Client: My nanobody covers a mostly helical surface of YdaF, a putative ribosomal N-acetyltransferase from Gammaproteobacteria, where leucines lie among charged side chains.

The target is: MSVEISLLSVSDVTELLAFELENRGWFEQFVEPRGDDFYTPDSVKAQILEFLLLHRCGEMYPMLIRDQHGNICGRINIHRINREKKSGELGYRVGQSFVSKGIASQAVEKFMAFLASESALDSVTAYVLTGNTGSEKVLQKNGFNKVDNIINYSSLHGELRDAVKYVRGLI

The starting nanobody is: QVQLQESGGGLVEAGGSLRLSCLGSGLLSKFAVSGWFRQAPGKEREFVASIIVKGGRTNYADSVKGRFTISRDNAKNTVYLQMSSLKPEDTAVYYCAGLTENGEVVWGQGTQVTVSS

Folding the sequences together gives this model.
Amino acid sequence: MSVEISLLSVSDVTELLAFELENRGWFEQFVEPRGDDFYTPDSVKAQILEFLLLHRCGEMYPMLIRDQHGNICGRINIHRINREKKSGELGYRVGQSFVSKGIASQAVEKFMAFLASESALDSVTAYVLTGNTGSEKVLQKNGFNKVDNIINYSSLHGELRDAVKYVRGLI
Amino acid sequence: QVQLQESGGGLVEAGGSLRLSCLGSGLLSKFAVSGWFRQAPGKEREFVASIIVKGGRTNYADSVKGRFTISRDNAKNTVYLQMSSLKPEDTAVYYCAGLTENGEVVWGQGTQVTVSS
């Protein structure tokens, strides 16, 4: 199975909404819920437009992951770009039916290659909540190194959660 | 054809406040997203804040979160940036911008904000 990575587009609203709805329960196991208001065409479109403004201004790379048939498998992005340090923060999510099929690892691999050739970034950071061993393995396979433990990084289901900070160079 | 004009810049002491205004020659509701950006001397232009026209959702750069507020007034056809607890590091030319649904970005001419220590 091969993957392709492409920039988010307003033409993706309907398909992206369906993907997010279909995987809502799965994602909410690992990230704070977005709330019911997000799951409408208007809210998804608003997010796409916001991300495209950020992209046009050099602040974000908001990408989709698609399989060989063109189906959305997930999302992968760089945000929180620091131009002085030439660094950005990686985030991704993969649909439940695509887990453990190498999709996340391939997407991260292709994205790192894309960033190395098409961006001014020198390094990429990522944060993984403690206990998410799948994401840690994906990052480790892609040359990320553990550099810190962050206490009370975020809230999940009313409980503060720790995270592990990872870093990878692009040069 | 919408044109954007910023105003409200000036010299202010650290810890002070300013409100920037962005007036459109056409309806600002024609933008899908409105935003503020800034450029300090010798640096690249950076994102400050954005507001989605439909629904009013806002977003902020980490460096200004909790100190700056973006808002809209449709009756006055104006987007605002309320700045408080200003720091010398906030010194920059501030630009208003809008993204049309066609994917085009429209920029204003910029207004200078200078924060003295």

Consultant: Every structure and outcome here is a computational prediction, not an assay result. Numbering runs sequentially along each chain, without an antibody scheme, and "the parent" means the best design so far.

Client: In the binder's CDR2, Ser50 only grazes target Glu50 and Leu53. What does S50D do?

Consultant: It is predicted to bind more tightly and becomes the parent. Asp50 packs against target Glu50. That brings two negative charges together, so the contacts do not readily explain the gain.

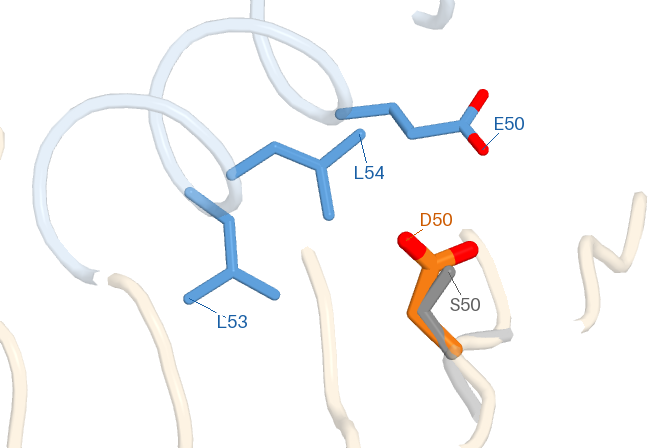
S50D beside target Glu50, Leu53 and Leu54, with the old side chain gray, the new one orange and target residues blue. Dashes in these pictures mark polar contacts in a single prediction; the description keeps to bonds found in a majority of the models.

Client: What about I52M/R57Q/L99W/G103R? In CDR2, Ile52 rests on target Ala46 and Glu50, and Arg57 skims the same helix. In CDR3, Leu99 meets target Leu52 and Leu53, while Gly103's backbone hydrogen-bonds to target Arg56.

Consultant: The calculation strongly disfavors it and yields no reliable pose. The bulk of tryptophan and arginine may crowd the helix, but no single edit can be blamed.

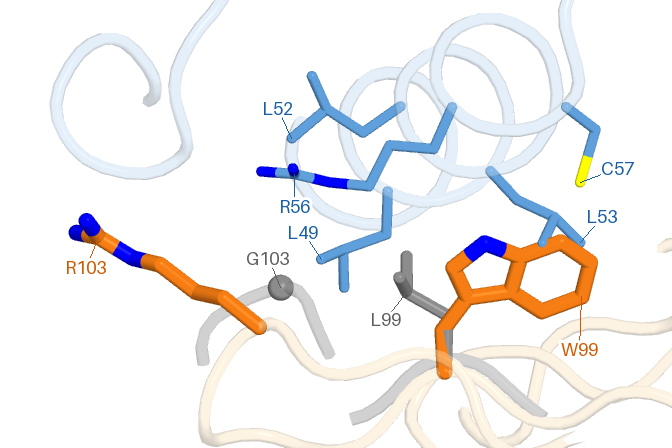
L99W and G103R laid onto the parent's pose, near target Leu52, Leu53 and Arg56.

Client: K54Q/R57K/L99M/G103R revisits three of those positions and replaces CDR2's Lys54, which forms a salt bridge with target Asp42. How does it fare?

Consultant: It is predicted to bind more weakly, and its placement is uncertain. Glutamine cannot keep that salt bridge, which is one possible cost among several.

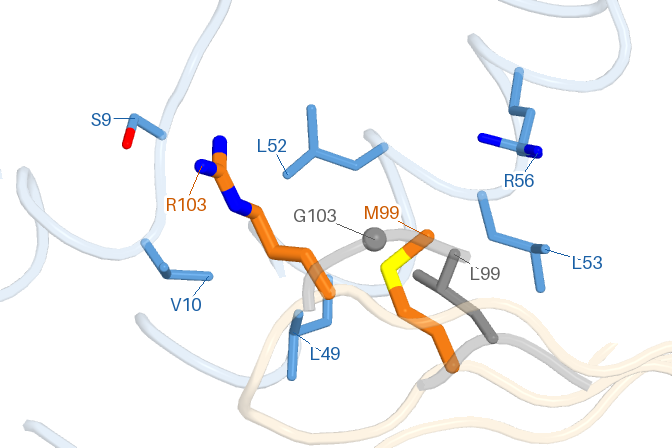
L99M and G103R with target Leu49, Leu52, Leu53 and Arg56.

Client: And E101Q? In CDR3, Glu101 pairs with the charge of target Lys45.

Consultant: This design underperforms in silico. Gln101 still hydrogen-bonds to that lysine, so losing the charge attraction is the likely cause.

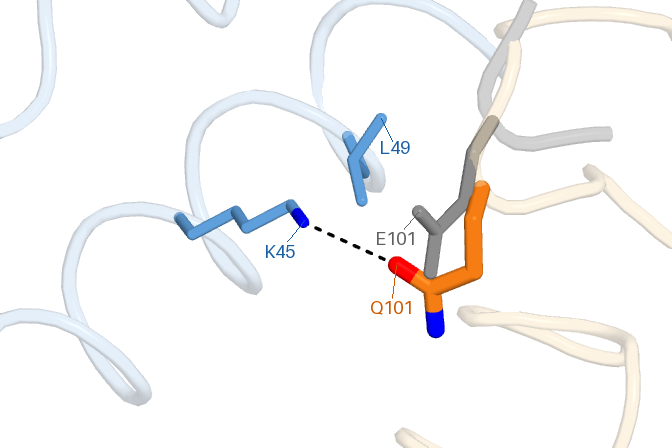
E101Q with target Lys45 and Leu49.

Client: Binder Asp50 still sits against target Glu50, acid beside acid. What happens with D50F?

Consultant: It is predicted to bind far worse, and no dependable complex emerges. Phenylalanine removes the like charge, but its ring may be too large for the space.

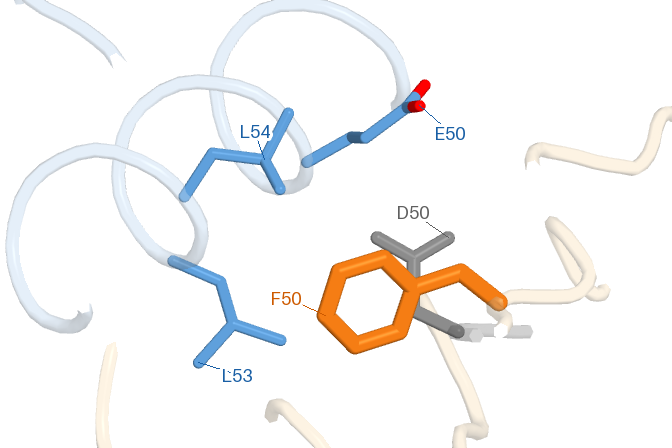
D50F with target Glu50, Leu53 and Leu54.

Client: How about D50N/N59I/L99V/V105A? Besides Asp50 and Leu99, the binder gives up CDR2's Asn59, hydrogen-bonded to target Glu50, and CDR3's Val105, which lies against target Leu53 and Arg56.

Consultant: The combination is predicted to diminish binding sharply. Without a trustworthy pose, I can only infer that dropping a hydrogen bond and shortening two nonpolar side chains loosens the fit.

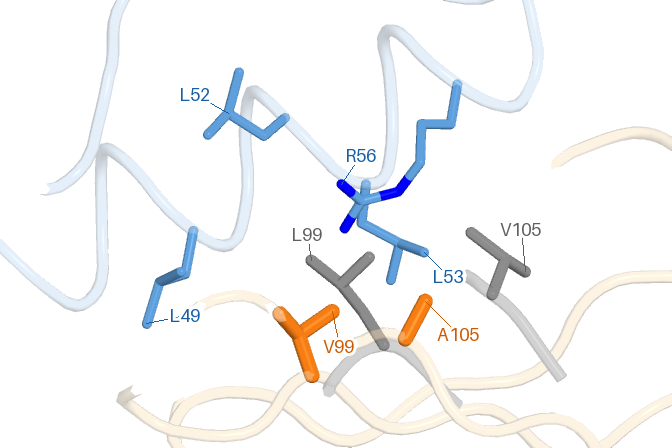
L99V and V105A with target Leu52, Leu53 and Arg56.

Client: D50K/K54R/L99Y/G103Q changes the residues facing target Glu50, Asp42, the Leu52 and Leu53 pair, and Arg56, respectively. What is the verdict?

Consultant: It is heavily disfavored by the calculation, with no convincing placement. Lysine opposite a glutamate looks attractive, but its own effect cannot be separated from the other edits.

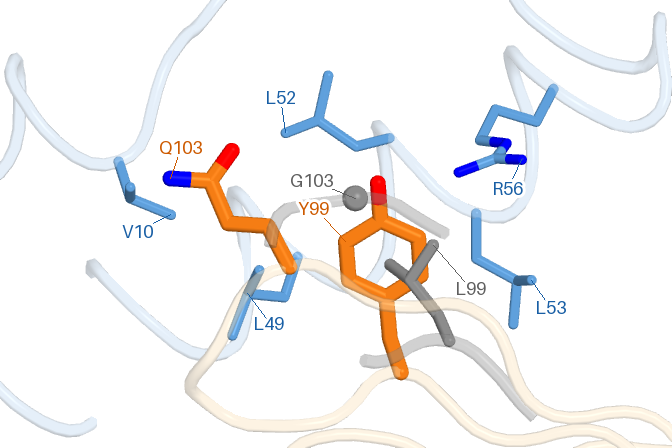
L99Y and G103Q with target Leu49, Leu52, Leu53 and Arg56.

Client: What does I52M do alone, given the isoleucine's contacts with target Ala46 and Glu50?

Consultant: It is predicted to bind worse. Met52 keeps the contact with target Ala46 but loses Glu50, perhaps because a longer, flexible chain settles poorly so near the helix.

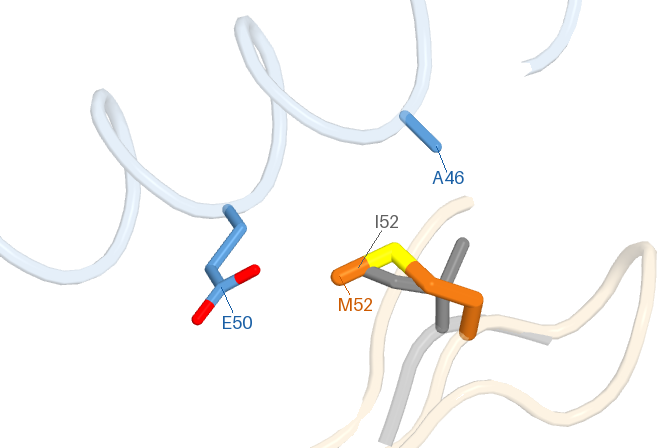
I52M with target Ala46 and Glu50.

Client: In CDR1, Val33 touches target Leu49 and Leu53. What about V33L?

Consultant: It is predicted to bind much more tightly and becomes the parent, retaining S50D. Leu33 now leans on target Glu50, while binder Ala32 loses contact with target Leu49. Leucine may fill the space better, though these contacts hardly explain so large a gain.

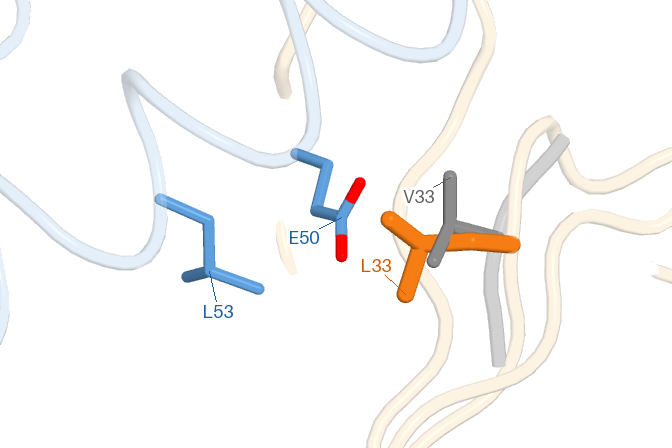
V33L near target Glu50 and Leu53, with the old binder laid onto the new pose.

Client: And L33Y/K54Y/L99Y/G103Y? Those binder residues currently meet target Glu50, Asp42, the Leu49 and Leu53 pair, and Arg56, in that order.

Consultant: It underperforms badly in silico. Tyr33 adds contact with target Leu53, Tyr99 hydrogen-bonds to the target backbone, and Tyr103 to target Lys45. However, the salt bridges to target Asp42 and Lys45 both disappear, which may outweigh what the rings add.

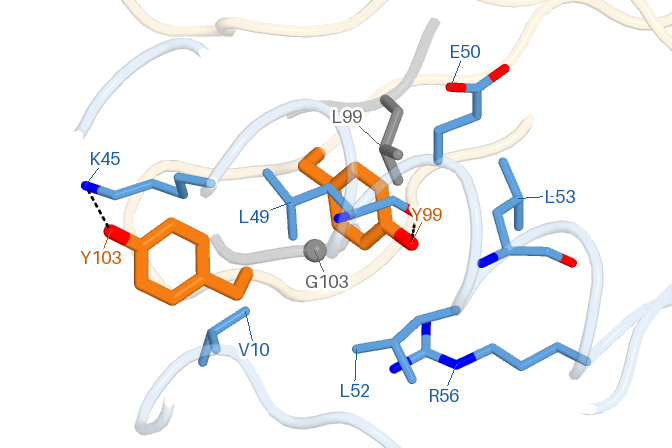
L99Y and G103Y with target Lys45, Leu49, Leu53 and Arg56.

Client: What of D50S/R57I/G103L/E104D? The binder's Asp50 touches target Glu50, its Arg57 brushes the surface around target Ser43, and its Gly103 bonds to target Arg56. CDR3's Glu104 has no lasting partner.

Consultant: This design is predicted to bind far more weakly. The pose shifts: Ile57 reaches target Asp42, Ser43 and Ala46, Leu103 meets target Leu52, and Asp104 forms a salt bridge with target Arg56. Meanwhile, Ser50 scarcely reaches target Glu50, and binder Phe47, Ile52 and Lys54 each lose some packing. Those losses may dominate.

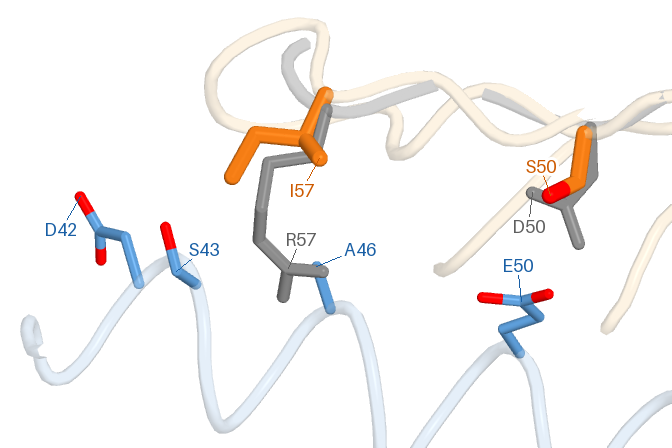
R57I and D50S near target Asp42, Ser43, Ala46 and Glu50, with the old binder laid onto the new pose.

Client: I52A/G55S/R57V/G103L also replaces binder Arg57 and Gly103, along with Ile52, still on target Ala46 and Glu50, and CDR2's Gly55, which has no stable contact. How does it do?

Consultant: It is predicted to boost binding, and all four edits join the parent. In a shifted pose, Ala52 sits on target Ala46, Ser55 on target Asp42, and Val57 on both plus Ser43. Leu103 covers target Leu52 and keeps the backbone bond to Arg56. CDR1 regains target Leu49 and Leu53, though some framework contacts go.

Compact side chains may let CDR2 settle against the helix. No edit earns the credit alone, and G103L also appears in the disfavored design just before.

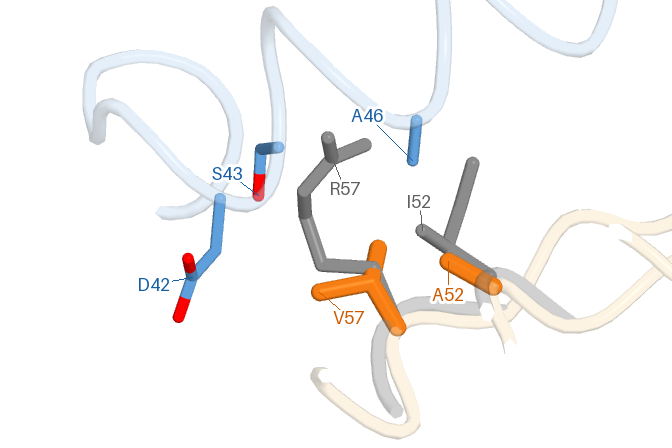
R57V and I52A near target Asp42, Ser43 and Ala46, with the old binder laid onto the new pose.

Client: CDR3's Asn102 makes no persistent contact with the target. Does N102S matter?

Consultant: Predicted binding is essentially unchanged, so the parent stays. Ser102 finds no steady partner either, which probably explains why.

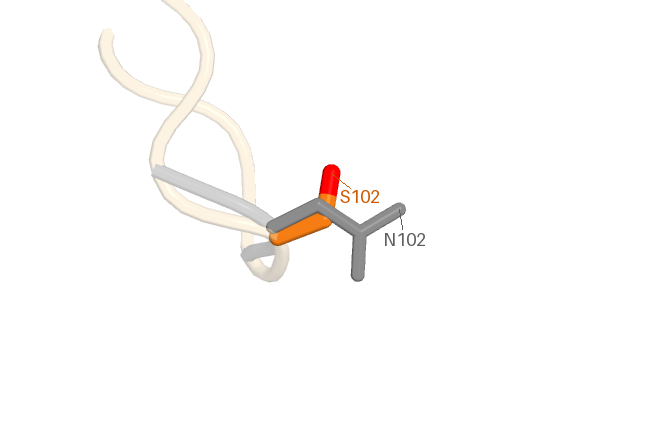
N102S, with no target residue close enough to draw.

Client: What about A32L in CDR1, where the alanine rests on target Leu49?

Consultant: It is disfavored by the calculation. Leu32 touches that same residue, apparently adding bulk without gaining a partner.

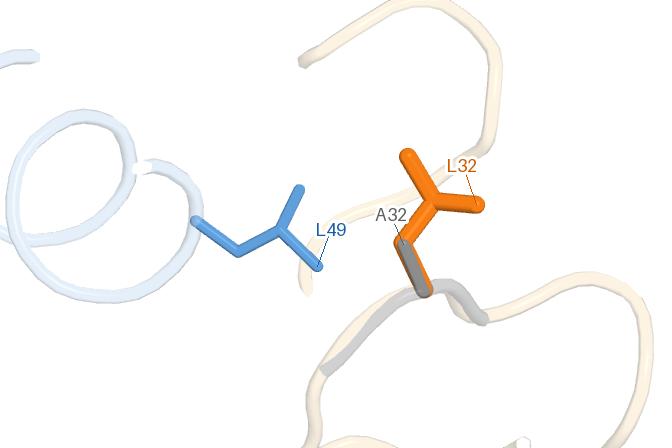
A32L with target Leu49.

Client: And A52F, replacing the binder alanine that faces target Ala46?

Consultant: It is predicted to bind much worse, with no credible pose. Together with the methionine result, this suggests that room here is limited.

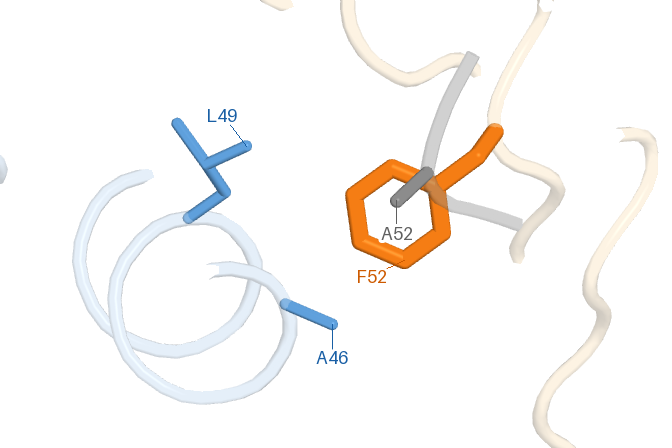
A52F with target Ala46 and Leu49.

Client: Which design is best overall?

Consultant: The one carrying V33L/S50D/I52A/G55S/R57V/G103L. It is predicted to bind far better than the starting nanobody, with a confidently modelled interface.

Its sequence is: QVQLQESGGGLVEAGGSLRLSCLGSGLLSKFALSGWFRQAPGKEREFVADIAVKSGVTNYADSVKGRFTISRDNAKNTVYLQMSSLKPEDTAVYYCAGLTENLEVVWGQGTQVTVSS

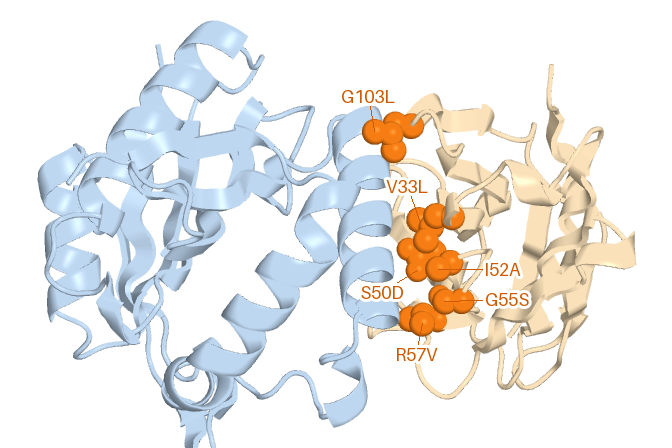
The final complex, with the target pale blue, the binder pale orange and side chains that differ from the start as orange spheres.

Client: So what does this target want from a binder?

Consultant: The predictions favor aliphatic side chains over target Leu49, Leu52 and Leu53, supplied by binder Ala32, Leu33, Leu99, Leu103 and Val105. Framework Phe37 and Trp107 extend that cover to target Leu54 and Cys57. Leu33 has the strongest support from a single edit.

Opposite target Glu50, they favor binder Asp50 over serine or phenylalanine despite its charge, with Asn59 supplying a hydrogen bond. Along target Asp42 to Ala46, they favor binder Ala52, Ser55 and Val57 as a compact set. Glutamate is preferred to glutamine at binder position 101, although its salt bridge is absent from the final model.

They argue against extra bulk at binder positions 32, 50 and 52, and against introducing several large aromatics together. Every design replacing binder Leu99 is disfavored too, though always alongside other edits.